# Designing a minibinder against ribonuclease HII

The target is bacterial ribonuclease HII.

Target sequence: MRESRRNMARRSSDSPAPSRPPARPAAAGPVARAKTPAKPGPDFALETALLGTGLHFVVGIDEAGRGPLAGPVVASAVLLDPAAIPDGLDDSKALSAADRERLFAEILRTATVSIASASAGEIDRINIRQATLAAMRRALAGLPDRPCHALIDGRDVPSLLGCAATAVIGGDARSLSVAAASIVAKVTRDRMMKRLCQAFPVYGFGQHMGYGTPFHLEALARHGPCRHHRTSFSPVRQHPLPFAS

Starting binder sequence: MKDELEKIIELIFSEPLDSKFQVISSGRKLKFKYIDKGKSLEIELDKDNKAKNYSKKDIIKFLKK

Here is the predicted structure of the unmutated complex.
Amino acid sequence: MRESRRNMARRSSDSPAPSRPPARPAAAGPVARAKTPAKPGPDFALETALLGTGLHFVVGIDEAGRGPLAGPVVASAVLLDPAAIPDGLDDSKALSAADRERLFAEILRTATVSIASASAGEIDRINIRQATLAAMRRALAGLPDRPCHALIDGRDVPSLLGCAATAVIGGDARSLSVAAASIVAKVTRDRMMKRLCQAFPVYGFGQHMGYGTPFHLEALARHGPCRHHRTSFSPVRQHPLPFAS
Amino acid sequence: MKDELEKIIELIFSEPLDSKFQVISSGRKLKFKYIDKGKSLEIELDKDNKAKNYSKKDIIKFLKK
């Protein structure tokens, strides 16, 4: 449960309150009784509001790969063209792998995209929070023009991001720009992990993307870590795997 | 079917990248930067999504430097 409040922003949330919150008294909020048959997909309302205040380069930013035991963390920043937004953008975790790949290609064709990463070695040198921030700062710095504002999934804006920003709880499900950034980061990282799987097939990186599944933890116990494992992470550093044995 | 833009980006991420690496896509231009090495390559695609003046071999050579 580690949510750093900077960019990780719990996408999932949260949690609260049973829907029986008595606080909707007025059911009168007929809104409280509205069917939410499907979550509403992300839209461009946040971007439109910011553009309406005189800002002109509003980007979505997200990262992928904070939790895995191996491989890089990847960040992306996406400036959508309002006249050419790909259809079907959604939270990357809600999409099939095939849909993510299709949307990745469409985003690259229609938007301005910057992708950057931080390796497992860098993560070990400066920790996952700082490596994620570094990847996000690299992604922002790569954009052709400095963005006026960034929308970031989560509860808090990371300190030292270097760009004015708004944290958006559930942002990849609410902002088309954050949804696009989440897809780009996820697809990019998944491709990198599939390549690592070809080089180090015993760990199963192509299936679990470096996350600490039972299979991955068993492989760590049998074979030890490879050079792309995050040796500063407890399951890798302190014990081969406390539950794998 | 993947277009040339997608194929070039897939090729880049199929090579081992330990450096601080960045990909920027804007319109029909791709720019690739090795942030820690100060090197970059820019590729423009034509209307048929084919790379102008670059072959797959040229891109692989750049990535392996």
């Amino acid at each position: 449960m580690r949510e750093s409040r900077r960019n990780m922003a719990r996408r999932s949330s949260d949690s609260p309150a049973p829907s029986r919150p008595p606080a909707r008294p007025a059911a009168a909020g007929p809104v409280a009784r509205a069917k939410t048959p499907a979550k509403p997909g992300p839209d461009f309302a946040l971007e439109t509001a910011l553009l309406g205040t005189g800002l002109h380069f509003v980007v979505g930013i997200d990262e992928a790969g904070r939790g895995p035991l191996a491989g890089p963390v990847v960040a992306s920043a996406v400036l959508l063209d309002p006249a050419a937004i790909p259809d079907g953008l959604d939270d990357s975790k809600a999409l099939s792998a095939a849909d993510r790949e299709r949307l990745f290609a469409e985003i690259l064709r229609t938007a301005t995209v910057s992708i950057a990463s931080a390796s497992a070695g860098e993560i070990d040198r400066i920790n996952i929070r700082q490596a994620t921030l570094a990847a996000m700062r690299r992604a922002l710095a790569g954009l052709p023009d400095r963005p006026c504002h960034a929308l970031i999934d989560g509860r808090d804006v990371p300190s030292l991001l270097g760009c004015a920003a708004t944290a958006v709880i559930g942002g990849d499900a609410r902002s088309l720009s954050v949804a696009a950034a989440s897809i780009v980061a996820k697809v990019t990282r998944d491709r990198m992990m599939k390549r690592l799987c070809q080089a180090f097939p015993v760990y199963g990186f192509g299936q679990h993307m470096g996350y600490g599944t039972p299979f991955h933890l068993e492989a760590l116990a049998r074979h030890g870590p490879c050079r792309h494992h995050r040796t500063s992470f407890s399951p890798v550093r302190q014990h081969p795997l406390p539950f794998a044995s | 079917m993947k277009d040339e833009l997608e194929k070039i980006i897939e090729l880049i991420f199929s090579e081992p990248l330990d450096s601080k690496f960045q990909v920027i896509s804007s319109g029909r231009k791709l720019k690739f930067k090795y942030i820690d090495k100060g090197k970059s390559l820019e590729i423009e695609l034509d209307k048929d999504n084919k790379a102008k003046n670059y072959s797959k071999k040229d891109i692989i050579k750049f990535l392996k430097k």

All structures and binding outcomes described here are computed predictions, not experimental measurements.

## The first helix, first strand and connecting loop

If the binder mutations Glu10Leu, Phe21Tyr and Ser25Asn are tested together, the variant should come out behind the starting sequence. Originally, binder Ser25 hydrogen-bonds to the backbones of target Leu108 and Val113, while binder Glu10 and Phe21 only graze the target. The variant cannot be placed reliably on the target, so its contacts offer no explanation. The starting design remains the parent sequence, the best so far, from which the next variant is made.

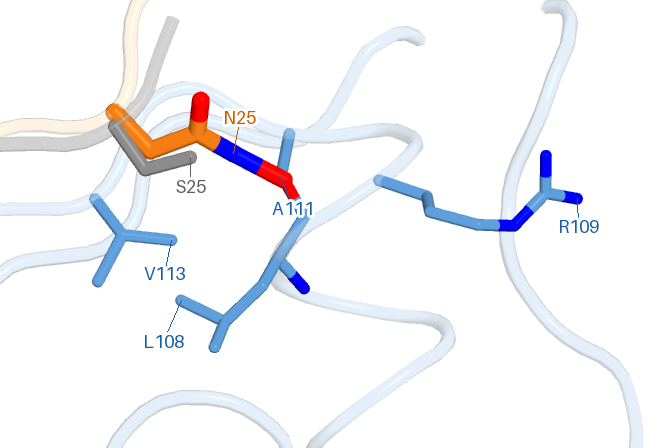
Ser25Asn is shown with the old side chain in gray, the new one in orange, and target Leu108, Arg109, Ala111 and Val113 in blue. Dashes in these pictures mark polar contacts in a single prediction; only those that persist from model to model count as bonds in the text.

In the variant carrying Phe13Val, Glu15Lys and Asp18Asn, predicted binding is about as strong as in the parent sequence. Binder Phe13 rests against target Thr188 and Met192, whereas valine meets Thr188 and Arg191. In the binder's loop, position 15 loses its backbone hydrogen bond to target Arg195, while Asn18 gains a hydrogen bond to target His228. Losses and gains may cancel, and the mutations are not kept.

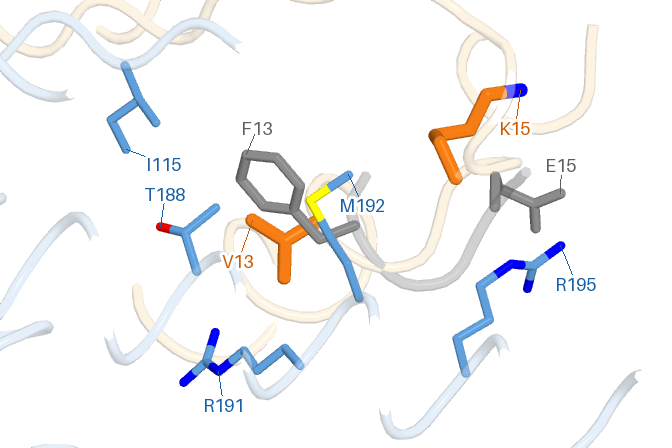
Phe13Val and Glu15Lys are shown with target Thr188, Arg191, Met192 and Arg195.

If Ser25Val is made, binding to the target is likely to be better. This strand position keeps its backbone pairing with target Val113, but exchanges a hydrogen bond to the backbone of target Leu108 for packing against that residue. Valine is nonpolar and favors strand geometry, so it plausibly suits both the neighboring leucine and the pairing. Among other shifts, binder Phe13 now reaches target Ile115. Ser25Val enters the parent sequence.

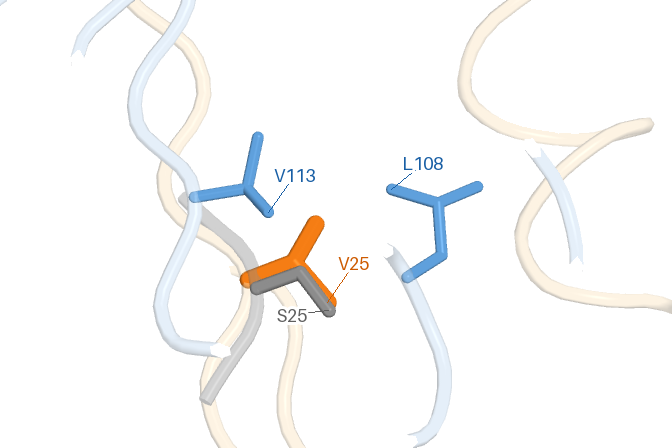
Ser25Val is shown beside target Leu108 and Val113.

For the adjacent mutation Ile24Leu, the prediction is improved binding relative to the parent sequence. Isoleucine lies against target Gly142, and leucine against target Pro144. The two side chains are the same size, but leucine branches farther from the backbone, which may fit the proline ring better. Binder Gln22 also gains a hydrogen bond to target Ser114 and contact with Ala116 and Gly142. Ile24Leu is carried forward.

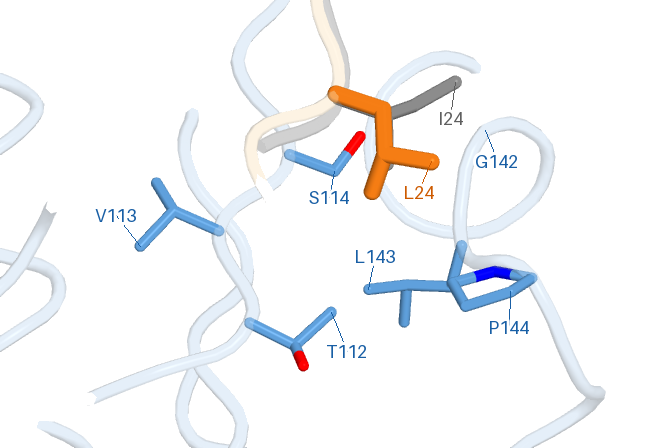
Ile24Leu is shown with target residues including Ser114, Gly142 and Pro144.

## The amino terminus, helix face and loops

Predicted binding with Asp3Lys worsens. Near the binder's amino terminus, Asp3 forms a salt bridge with target Arg109, whereas lysine finds no stable partner. Binder Glu6 also loses its salt bridge to target Arg191. Reversing the charge probably turns attraction to this arginine-bearing surface into repulsion, and Asp3 stays.

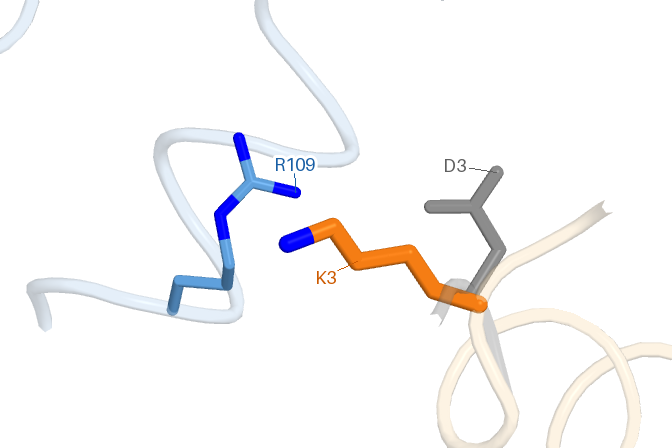
Asp3Lys is shown with target Arg109.

With Ile9Leu, Leu17Gln and Gln22Leu, computed affinity is diminished versus the parent sequence. Binder Leu9 sits more firmly against target Leu108 than isoleucine does. However, binder Leu17 nestles among target Met192, Leu196 and His228, and polar glutamine keeps little of that contact. Binder Leu22 still meets target Gly142 but cannot supply glutamine's hydrogen bond to Ser114. Either loss could contribute, and all three mutations are dropped.

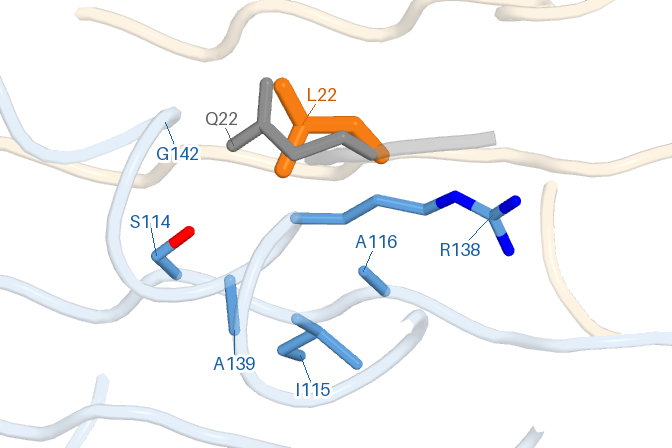
Gln22Leu is shown with target residues including Ser114, Ala116, Arg138 and Gly142.

If Phe13Tyr, Ser14Trp and Lys20Tyr are tested together, the variant should come out far behind the parent sequence. Binder position 13 loses target Ile115 and picks up Arg195, while position 14 loses its backbone hydrogen bond to that arginine. Binder Tyr20 lies against target Arg138, as lysine does. Binder Asp18 also leaves target Arg227 and His228 for Arg125, suggesting that the added bulk displaces the loop. No single mutation can be blamed from this variant, and none is kept.

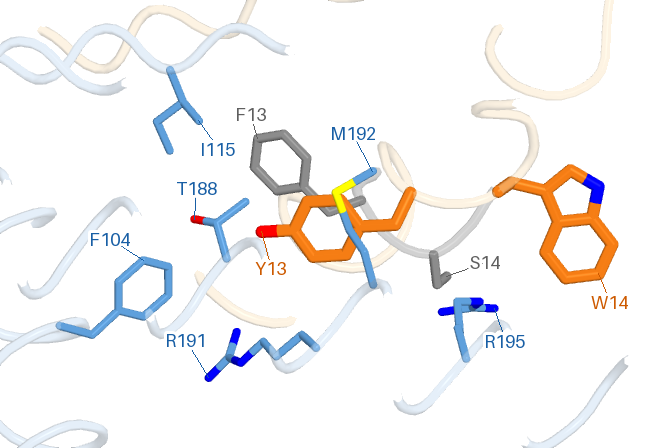
Phe13Tyr and Ser14Trp are shown with target Ile115, Thr188, Met192 and Arg195.

In the Glu10Ser variant, the modelled bond with the target is weaker than in the parent sequence. Both side chains only brush target Arg191 from the helix, so direct contacts do not explain the result. Glutamate may offer a longer-range attraction that serine lacks. Farther away, binder Leu17 loses contact with target Leu196 and His228. Glu10 is retained.

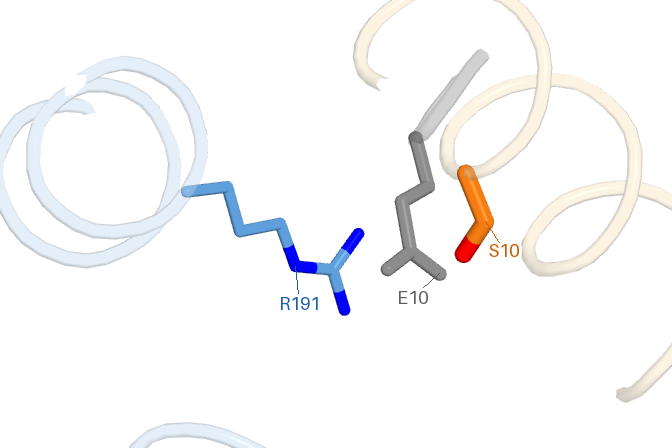
Glu10Ser is shown near target Arg191.

If Ile35Tyr is made, binding is likely to be poorer. This binder loop position leans on target Arg138 with either side chain, so the larger ring gains no new partner. Meanwhile, binder Asp18 loses its salt bridge to target Arg227 and its hydrogen bond to His228, so the cost may be indirect. The parent sequence keeps Ile35.

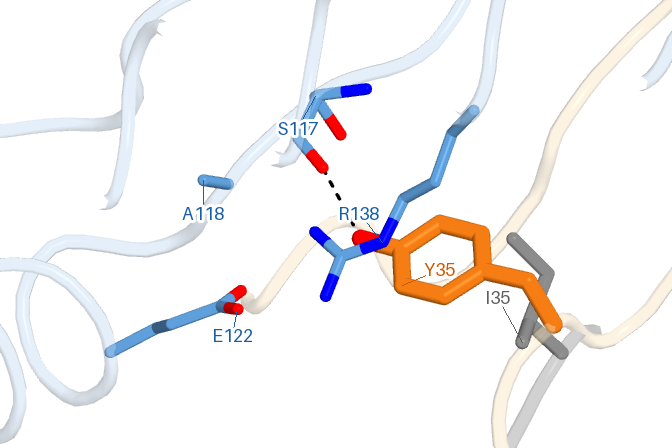
Ile35Tyr is shown with target Ser117, Ala118, Glu122 and Arg138.

For Leu5Phe, the prediction is weakened binding relative to the parent sequence. Leucine at this helix position touches target Leu108, and phenylalanine reaches Arg109 as well. Binder Glu6, however, switches its salt bridge from target Arg191 to Arg109. The ring may nudge the helix away from a more favorable seat, in which case extra local contact comes at a net cost. Leu5 stays.

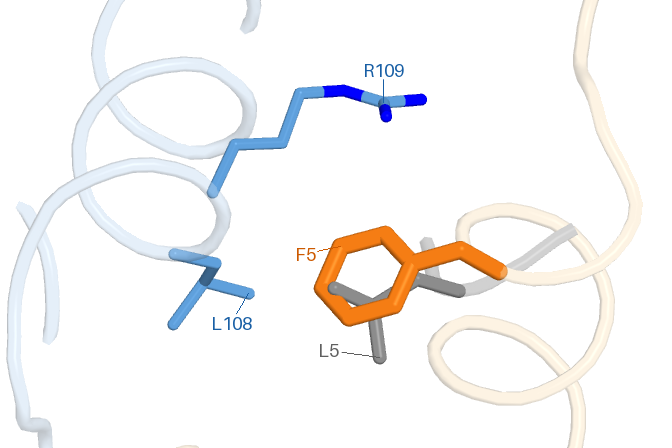
Leu5Phe is shown beside target Leu108 and Arg109.

## The paired strands and the nonpolar patch beside them

Predicted binding with Phe21Ile, Val23Ile and Ser26Gln holds at about the level of the parent sequence. Binder positions 21 and 23 keep their backbone hydrogen bonds to target Ser117 and Ile115, as expected of strand-favoring isoleucines. The packing of binder Phe21 against target Ser117 and Met192 disappears, while binder Gln26 settles against target Thr112, perhaps in compensation. The parent sequence is unchanged.

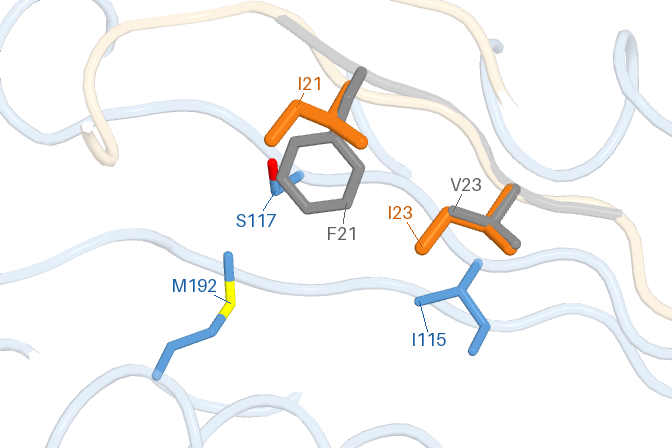
Phe21Ile and Val23Ile are shown with target Ile115, Ser117 and Met192.

With Phe13Asn, computed affinity is greatly diminished versus the parent sequence. From the binder's helix, Phe13 covers a largely nonpolar patch formed by target Ile115, Thr188 and Met192. Asparagine leaves only a backbone hydrogen bond to target Arg195, and binder Glu6 loses its salt bridge to target Arg191. A small polar side chain probably cannot shield this patch from water. Valine, tolerated here in an earlier combination, at least remains nonpolar. Phe13 is retained.

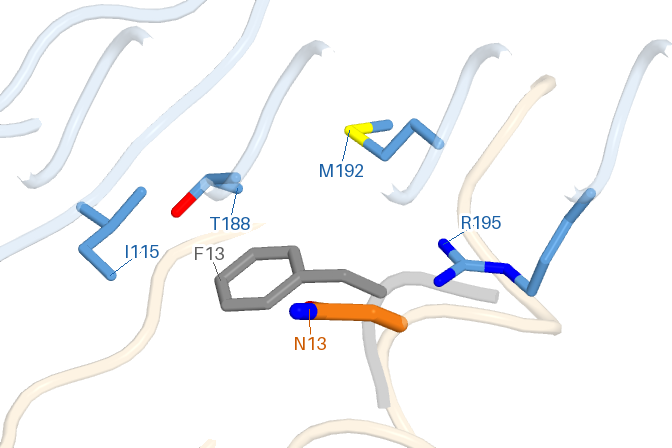
Phe13Asn is shown with target Ile115, Thr188, Met192 and Arg195.

If Lys20Tyr, Phe21Val and Val23Trp are tested together, the variant should fall far behind the parent sequence. Backbone pairing with target Ser117 and Ile115 survives, and binder Tyr20 still touches target Arg138. Binder Val21 loses the phenylalanine's contact with target Met192, while binder Trp23 extends onto target Ile115, Thr188 and Met192, where it may crowd binder Phe13. Binder Gln22 also loses its hydrogen bond to target Ser114. These effects cannot be separated, and the variant is set aside.

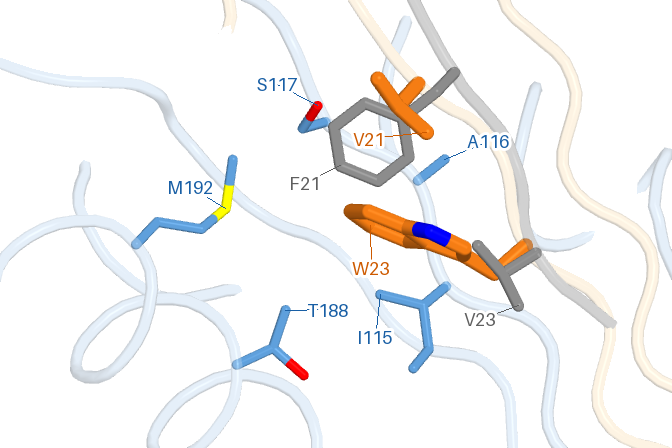
Val23Trp and Phe21Val are shown with target Ile115, Ala116, Ser117, Thr188 and Met192.

## The loop leading into the strand

In the Lys20Trp variant, predicted binding is much weaker than in the parent sequence. Binder Lys20 lies near target Arg125 and Arg138, so removing its positive charge might seem helpful. Tryptophan keeps the contact with Arg138, but binder Leu17 loses target Leu196 and His228. A bulky ring may distort the loop, an inference consistent with both variants containing Lys20Tyr. Lys20 stays despite its like-charged neighbors.

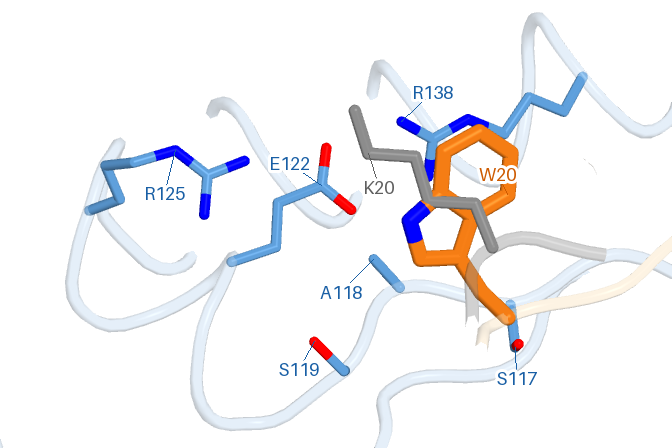
Lys20Trp is shown with target residues including Ser119, Glu122, Arg125 and Arg138.

If Leu17Met, Asp18Glu and Gln22Ile are made together, binding is likely to be better. Binder Met17 trades leucine's contacts with target Met192 and Leu196 for Arg227, keeps His228, and adds a backbone hydrogen bond to Ser119. Binder Glu18 gives up aspartate's polar links to target Arg227 and His228. Binder Ile22 lies against target Arg138 instead of Ser114, Ala116 and Gly142. Flexible methionine may help reseat the loop and isoleucine may steady the strand, but no mutation can be credited alone. All three enter the parent sequence.

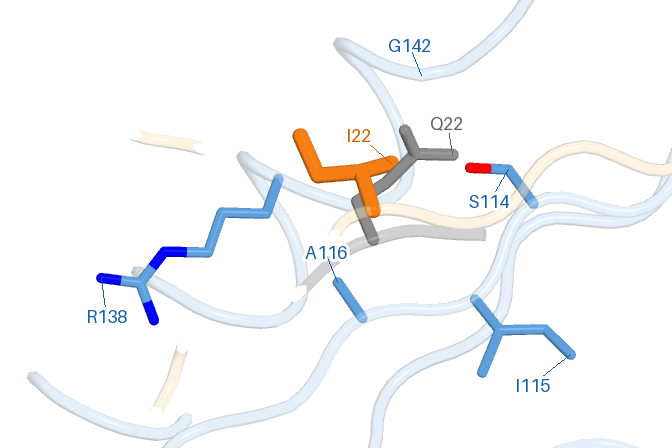
Gln22Ile is shown with target Ser114, Ile115, Ala116, Arg138 and Gly142.

## The start of the helix and the second strand

For Leu5Met, Glu6Asp and Lys33Arg together, the prediction is greatly weakened binding relative to the parent sequence. Binder Met5 loses leucine's hold on target Leu108. Binder Asp6 keeps contact with target Phe104 and the salt bridge to Arg191, and also touches Leu108. On the binder's second strand, Lys33 only skims target Ala141, and arginine makes no lasting contact. The salt bridge from binder Asp3 to target Arg109 also disappears. This end of the helix may be less well anchored, although the individual effects are unresolved. None of the mutations is kept.

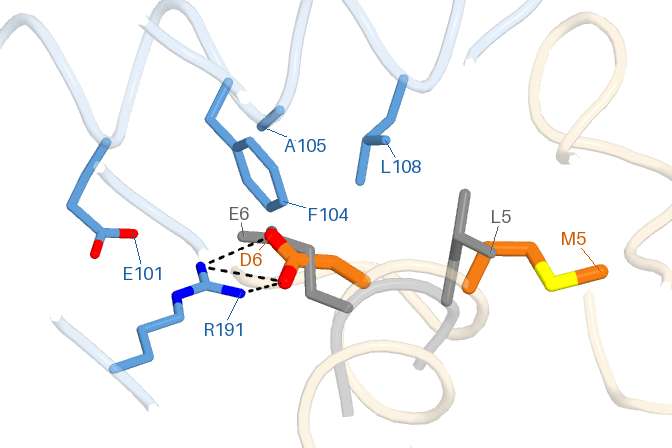
Glu6Asp and Leu5Met are shown with target Glu101, Phe104, Ala105, Leu108 and Arg191.

## The whole interface

The best design overall carries Leu17Met, Asp18Glu, Gln22Ile, Ile24Leu and Ser25Val, and is predicted to bind far better than the starting sequence.

Final binder sequence: MKDELEKIIELIFSEPMESKFIVLVSGRKLKFKYIDKGKSLEIELDKDNKAKNYSKKDIIKFLKK

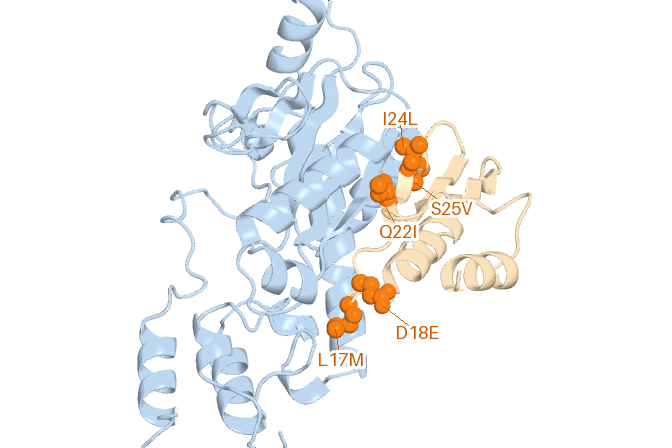
The final complex is shown with the target in pale blue, the binder in pale orange, and side chains that differ from the start as orange spheres.

The predictions favor a binder strand that pairs through its backbone with target Val113 and Ile115 and carries nonpolar side chains of moderate size. The clearest support is for binder Val25 against target Leu108 and binder Leu24 against target Pro144, since each is tested alone.

Along the helix, they favor a hydrophobic residue such as binder Phe13 over target Ile115, Thr188 and Met192, with binder Leu5 against target Leu108. Acidic side chains suit the nearby arginines: binder Asp3 pairs with target Arg109, and binder Glu6 and Glu10 with target Arg191. Around the loops, binder Met17, Glu18 and Ile22 are favored as a set, with Lys20 and Ile35 retained.

The predictions disfavor a positive charge at binder position 3, serine at 10, a small polar residue at 13, and aromatic rings at 5, 20 and 35. A larger side chain can keep or even extend its own contacts while others are lost, so each mutation is best judged across the whole interface.